Q: How can a binder grip a site that mixes exposed hydrophobic side chains with acidic ones and with loop backbone in need of hydrogen bonds? The target is a DUF3795 domain-containing protein from Bacillota, and the binder is a nanobody.

Target sequence: MKFSEELIAPCGMNCGVCIAYLREKNKCCGCLSLGTNKQAHCNKCSIKFCDEHNRSEFTYCYECHKFPCSRIRKLEKRYVENYHVSLIENSTSISKYGFSEFIMNESEKWKCKNCGEVLCIHRNICLNCKEETNI

Starting nanobody: EVQLQESGGGLVQAGGSLRLSCAASGRTSSIVPMGWFRQAPGKEREFVAEILIGSGDTYYADSVKGRFTISRDNAKNTVYLQMNSLKPEDTAVYYCAAITRRRPGLKYWGQGTQVTVSS

Modelled complex:
């Protein structure tokens, strides 16, 4: 399973491992897609809709002079505490090594060691084989 | 930053086919998805199909799966919606839409093209 650059949100989230993307019904097609099957908070996301994108002509928050801003730090705290993943580390890795290396590392990181299917950031088990994950 | 121009709408009998085109101009290299919405009289605008310009991945509303195909010609900055097995329920104004990397929270819209499917 290969992730694409288009699945990486401005905040550093890899949408390819989001439960809304991985589910079979009412599937979200990514943060930057046109489709309307997104979680409610994604439709009102203060990071995606931040005016700094227009002012400074950047896509990703790591390109912003304020990074990591208060909005990013608030989201970071929630993801570290609830899912043990740092979106700031994602963004830093992309900034330092580029998307190709980041995506290659993500493909290995989110691969289930038991069955090889894509793991979900929002769950403690593989959605396919049900083995407990330890990311 | 991006302008979208639809073409190819018209009147067609049920069971027939029609192909819509959407040409993008401006800062087209920043486009992430292009796609189609439609709006029938008295109804809300609804998603029809999209294609991610980089990967070529496509997504369809359930009501059009198997009948509509979205495709791209990146050299022409154009996407196409091939509509087969058309039904009177497909009658609507079809709008091209896009999102760019620079303004990820904003959809760009075309002016729309009328598709009318007669029984």
């Amino acid at each position: 399973m290969k992730f694409s650059e288009e699945l990486i949100a401005p905040c550093g989230m890899n949408c390819g491992v989001c439960i809304a993307y991985l589910r079979e019904k009412n599937k979200c097609c990514g943060c930057l897609s046109l489709g309307t099957n997104k979680q409610a908070h994604c439709n009102k996301c203060s990071i995606k809709f931040c005016d700094e994108h227009n002012r400074s002509e950047f896509t990703y928050c790591y390109e912003c002079h304020k990074f990591p801003c208060s909005r990013i730090r608030k989201l970071e705290k929630r993801y570290v505490e609830n899912y043990h993943v740092s979106l700031i580390e994602n963004s830093t890795s992309i900034s330092k090594y580029g998307f190709s290396e980041f995506i290659m590392n993500e493909s290995e990181k989110w691969k289930c060691k038991n069955c090889g299917e894509v793991l979900c950031i929002h769950r403690n088990i593989c959605l396919n084989c049900k083995e407990e994950t330890n990311i | 930053e991006v302008q979208l121009q639809e073409s190819g709408g018209g009147l067609v009998q049920a069971g027939g086919s029609l192909r819509l085109s959407c040409a993008a101009s401006g800062r087209t290299s920043s486009i992430v998805p292009m796609g189609w919405f439609r709006q029938a009289p008295g109804k809300e605008r609804e998603f029809v199909a999209e294609i991610l310009i980089g990967s070529g991945d496509t997504y369809y509303a359930d009501s059009v799966k198997g009948r509509f195909t979205i495709s791209r010609d990146n050299a022409k900055n154009t996407v196409y919606l091939q509509m087969n097995s058309l039904k009177p329920e497909d009658t609507a104004v079809y709008y091209c839409a896009a999102i760019t990397r620079r303004r990820p929270g904003l959809k760009y819209w075309g002016q729309g093209t009328q598709v009318t499917v007669s029984s």

A: It needs both nonpolar and polar partners. Every structure and binding verdict here comes from prediction rather than measurement. Numbering runs sequentially along each chain, without an antibody scheme.

At the start, binder P33, F37, F47, E50, A97, I99 and K107 surround target L34. The binder's CDR2 loop meets target E6, while CDR3 reaches target N54, E57 and T59. Each mutant is built on and compared with the template, the best design so far.

Q: What does D to T at position 57 do?

A: It is predicted to be harmless. Neither side chain at this CDR2 position holds a lasting contact with the target, and the template stays.

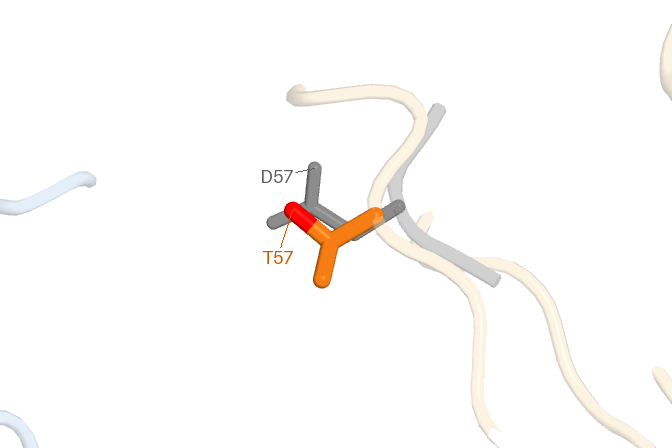
D to T at position 57, with the old side chain gray and the new orange; target residues, otherwise blue, are too distant to appear. The close-ups each come from a single predicted structure, whose polar contacts are dashed; the description keeps to bonds found in a majority of the models.

Q: And R to H at position 103?

A: The prediction is neutral, so the template keeps arginine. Histidine at this CDR3 position still rests against target N54 and hydrogen-bonds to it.

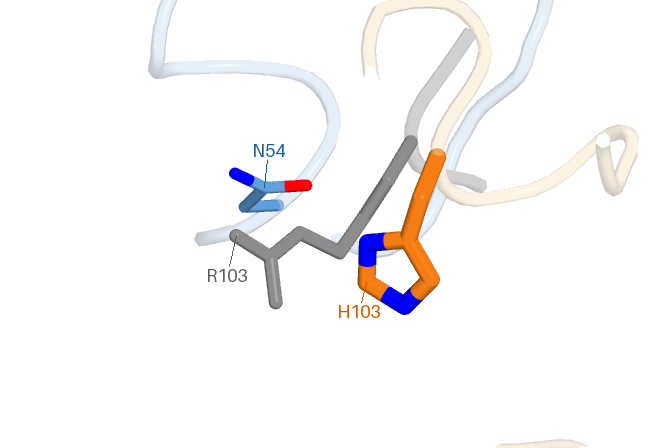
R to H at position 103, beside target N54.

Q: What about G to K at position 54, R to K at 101, R to N at 103 and G to S at 105?

A: Together they are predicted to be harmless, and none is kept. Both lysines form salt bridges with target E5, binder N103 preserves the contacts with target N54, and binder S105 meets target F49. The added contacts bring no evident gain.

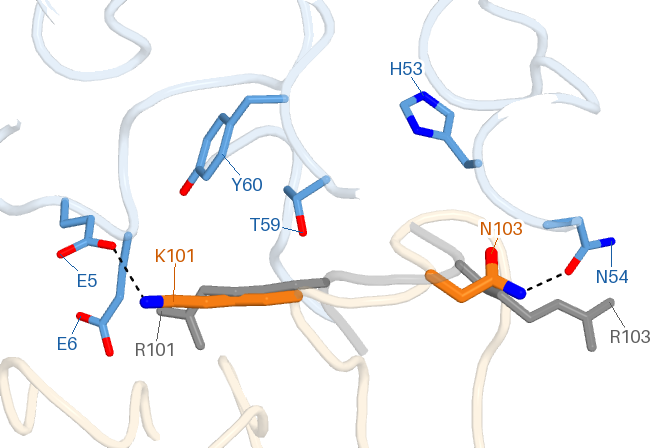
R to K at position 101 and R to N at 103, near target E5, N54 and T59.

Q: How do E to S at position 50 and S to D at 55 fare?

A: This CDR2 pair is predicted to be very harmful and is dropped. Binder E50 hydrogen-bonds to the backbone of target L34 and G35, and the shorter serine loses those bonds. Binder D55 gains a hydrogen bond to target S4 but puts negative charge beside target E6. Either replacement could be responsible.

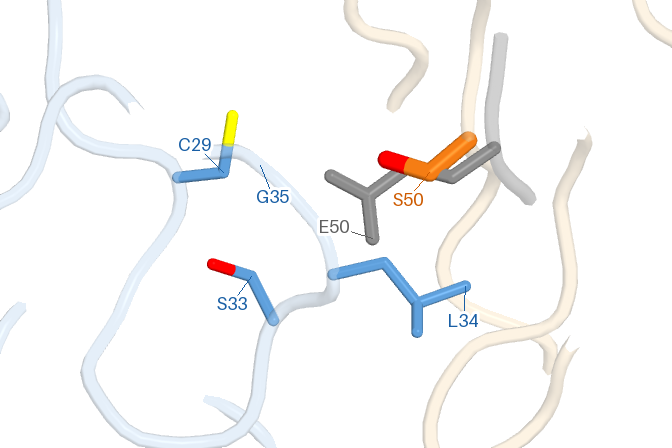
E to S at position 50, with target S33, L34 and G35.

Q: What of Y to V at position 59 with R to F at 102?

A: Little change is predicted, and the template stands. Valine in CDR2 still touches target C29. Phenylalanine in CDR3 gives up the salt bridge to target E57 but lies against it and target F58, perhaps an even trade.

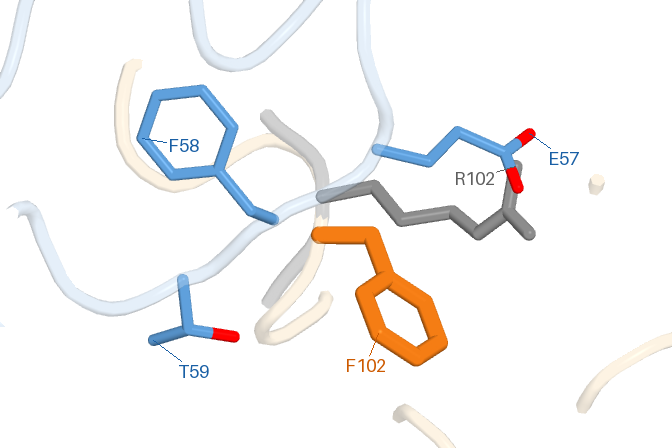
R to F at position 102, with target E57, F58 and T59.

Q: And I to N at position 53?

A: It is predicted to be harmless and is not adopted. Either CDR2 residue only grazes target E6, which may be why polarity matters little here.

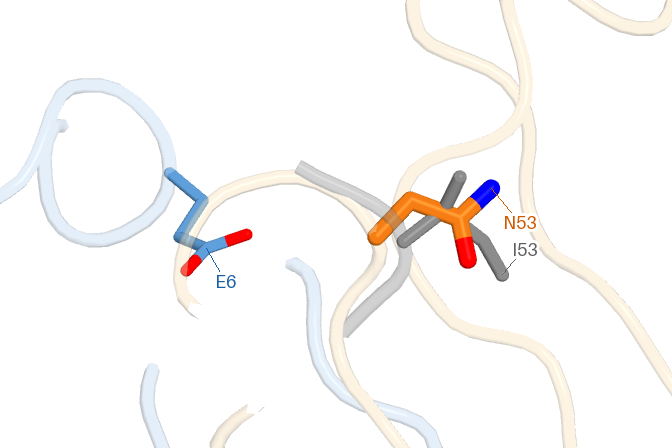
I to N at position 53, near target E6.

Q: What happens with V to L at position 32, E to D at 50, A to G at 97 and K to Y at 107?

A: The mutant is predicted to be very harmful, so the template stays. Aspartate keeps the charge and bonds to target S33 and L34, but not G35. Glycine nearly loses touch with target L34, while tyrosine maintains contact. The new leucine reaches target E5, E6 and Y60, and binder R27 loses its salt bridge to target E57. A looser fit around target L34 is plausible, but no replacement is isolated.

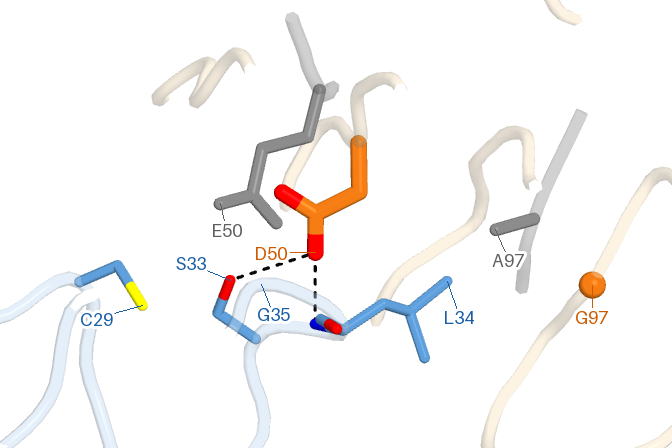
E to D at position 50 and A to G at 97, with target S33, L34 and G35.

Q: What about L to F at position 52 with G to K at 54?

A: This pair is predicted to be helpful and becomes the template. In CDR2, leucine touches target E6, whereas the broader ring also covers target L32 and S33. Lysine adds a salt bridge to target E5. Binder E50 trades its bond to target G35 for one to target S33. The same lysine appears in an earlier neutral mutant, so the ring may matter more, though it is not tested alone.

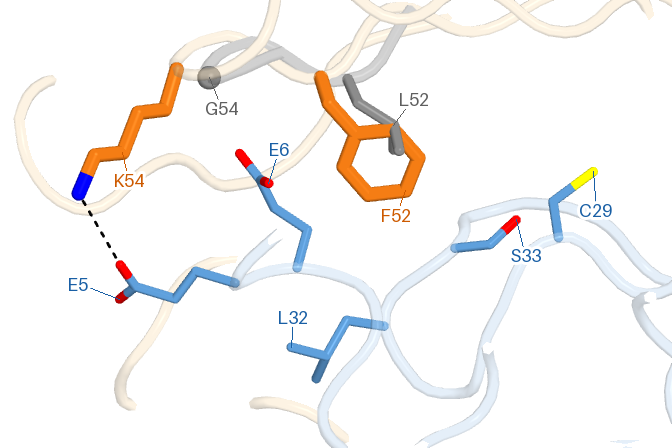
L to F at position 52 and G to K at 54, with target E5, E6, L32 and S33.

Q: And T to S at position 100, R to K at 101, R to N at 103 and G to S at 105?

A: These CDR3 replacements are predicted to be harmless and are not kept. Position 100 stays off the target, lysine and asparagine preserve bonds to target T59 and N54 respectively, and binder S105 meets target F49.

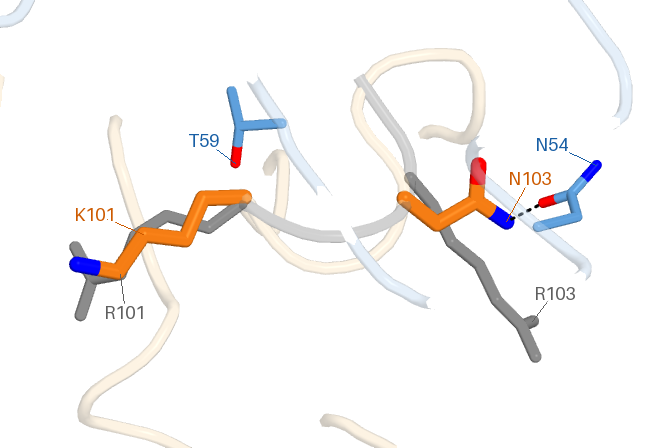
R to K at position 101 and R to N at 103, with target N54 and T59.

Q: How about S to R at position 55 with R to Q at 101?

A: A harmful effect is predicted, and both are discarded. Arginine reaches target S4, E6 and L7, but serine's backbone hydrogen bond to target E6 disappears, as does the salt bridge from binder K54 to target E5. Glutamine keeps the backbone bond to target T59, so disruption in CDR2 seems the likelier cause.

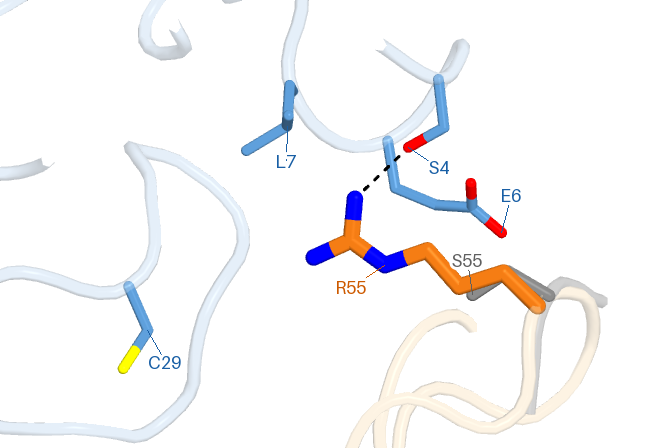
S to R at position 55, with target S4, E6 and L7.

Q: What does D to T at position 57 do on this template?

A: Again it is predicted to be harmless and is left out. Aspartate only brushes target S4. Threonine hydrogen-bonds to target E6, but binder S55 loses its backbone bond there, possibly cancelling the gain.

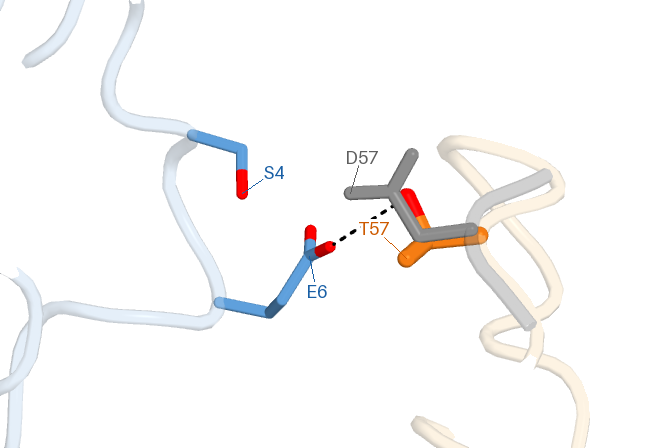
D to T at position 57, with target S4 and E6.

Q: And P to M at position 33 with E to I at 50?

A: They are predicted to be severely harmful and are rejected. Methionine in CDR1 loses proline's contact with target L34. Isoleucine touches target C29, but its side chain cannot make glutamate's hydrogen bonds to target S33 and L34. Binder framework residues F37 and F47 also lose target L34, suggesting that the whole pocket is disturbed.

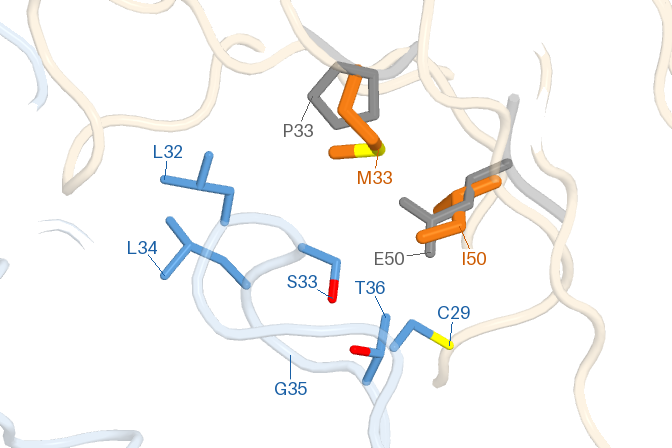
E to I at position 50 and P to M at 33, with target C29, S33 and L34.

Q: What about M to I at position 34 with G to S at 105?

A: The predicted effect is neutral, leaving the template as it is. Binder residue 34 hardly reaches target L34 either way. Serine settles against target F49, which glycine only skims, but binder A97 loses target L34 and binder P104 loses target P10.

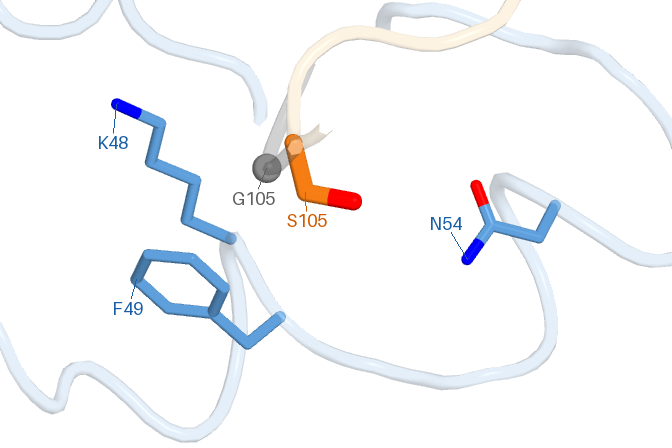
G to S at position 105, with target K48, F49 and N54.

Q: And I to V at position 99?

A: Trimming this CDR3 side chain is predicted to be harmless, though isoleucine stays. Valine still provides a nonpolar surface for target L34.

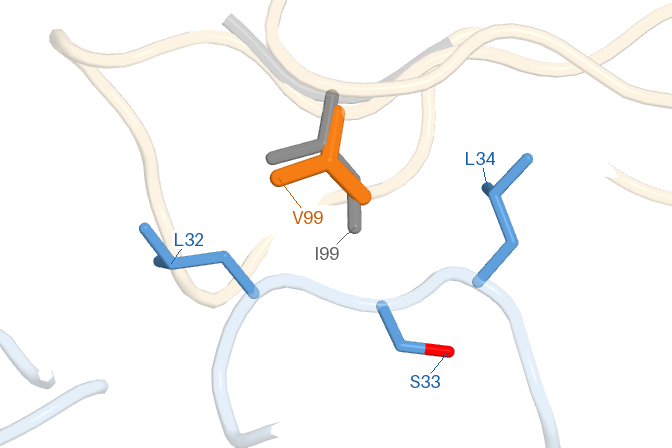
I to V at position 99, with target L32, S33 and L34.

Q: How do D to V at position 57 and Y to R at 59 fare?

A: The pair is predicted to be harmful and is set aside. Valine, like aspartate, scarcely meets the target, and arginine keeps tyrosine's contact with target C29. Binder S55 loses its backbone bond to target E6, but that also happens in a neutral mutant, so the contacts do not settle the cause.

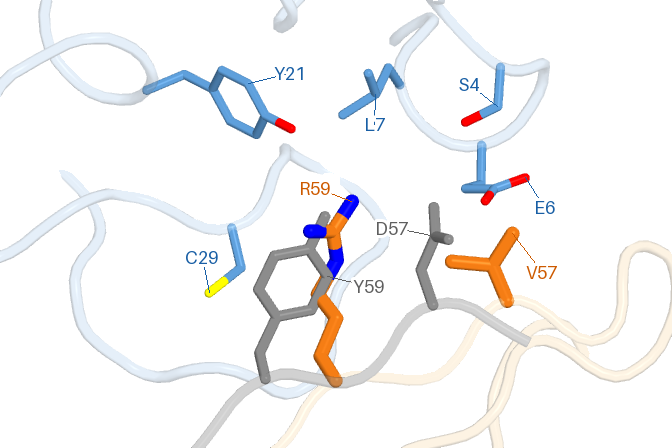
Y to R at position 59 and D to V at 57, with target E6, Y21 and C29.

Q: What about Y to F at position 59?

A: Removing the hydroxyl is predicted to be harmless, and the template is unchanged. The ring stays against target C29 and also meets target Y21.

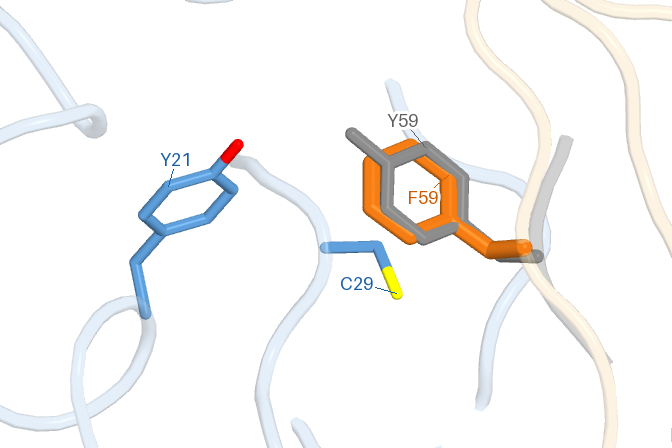
Y to F at position 59, with target Y21 and C29.

Q: And V to I at position 32?

A: This replacement is predicted to be helpful and joins the template. Both CDR1 side chains lie against target L32, and the larger isoleucine may fill the space better. The gain could also be indirect, since binder D57 now hydrogen-bonds to target S4 and binder Y59 touches target Y21.

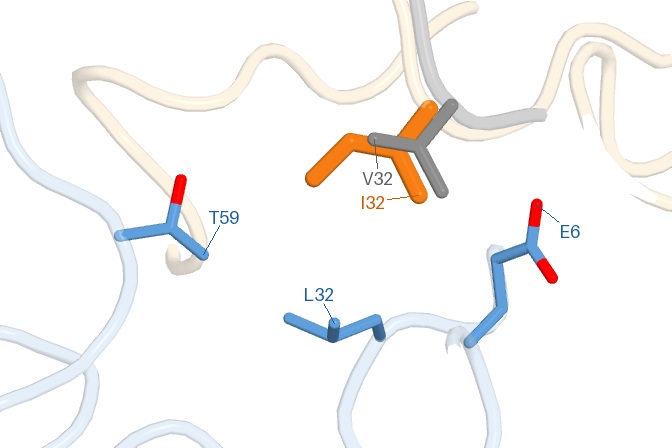
V to I at position 32, with target E6, L32 and T59.

Q: What of M to I at position 34, R to N at 103, P to V at 104 and G to S at 105?

A: The set is predicted to be helpful and is carried forward. In CDR3, residue 103 shifts from target N54 to H53, valine exchanges proline's contacts with target P10, K48 and H53 for target L32 and T59, and serine meets target F49. Binder residue 34 remains marginal. Only the valine is absent from earlier neutral mutants, so removing proline may let the loop settle differently, but it could need the other replacements.

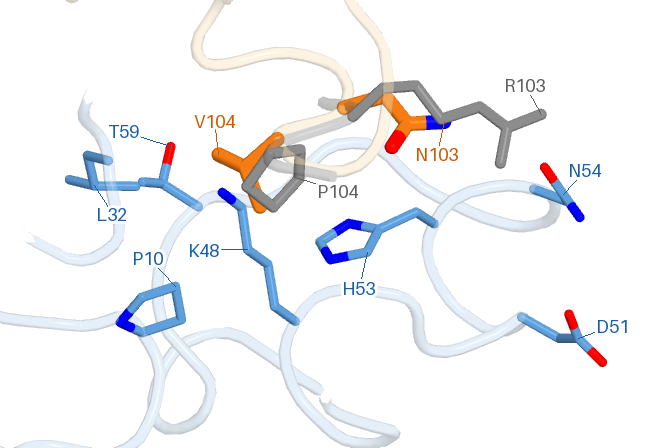
P to V at position 104 and R to N at 103, with target P10, L32, H53, N54 and T59.

Q: Which design is best overall?

A: That mutant is predicted to be far better than the start, with a confidently modelled interface. It carries I32, I34, F52, K54, N103, V104 and S105.

Its sequence: EVQLQESGGGLVQAGGSLRLSCAASGRTSSIIPIGWFRQAPGKEREFVAEIFIKSGDTYYADSVKGRFTISRDNAKNTVYLQMNSLKPEDTAVYYCAAITRRNVSLKYWGQGTQVTVSS

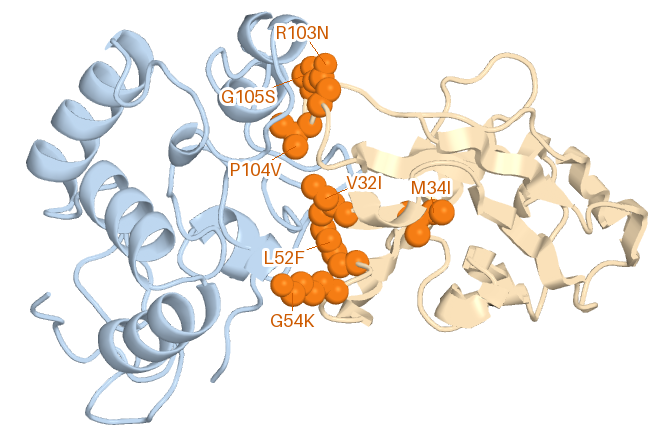
The final complex, with the target pale blue, the binder pale orange and side chains that differ from the start as orange spheres.

Q: So what does this target want from a binder?

A: The predictions favor a largely nonpolar pocket around target L34, formed by binder P33, F37, F47 and isoleucine or valine at 99, with binder E50 hydrogen-bonding to that target loop. They also favor hydrophobic cover for target L32, from binder I32, F52 and V104.

At the acidic edges, the favored design pairs binder K54 with target E5, binder S55 with target E6, and binder R27 and R102 with target E57. Binder position 101 bonds through its backbone, and positions 53 and 103 tolerate the alternatives tried.

The predictions argue most against replacing binder E50: every mutant doing so fares far worse, though each carries other replacements. With the same caveat, they discourage a charged side chain at binder position 55 and arginine at 59.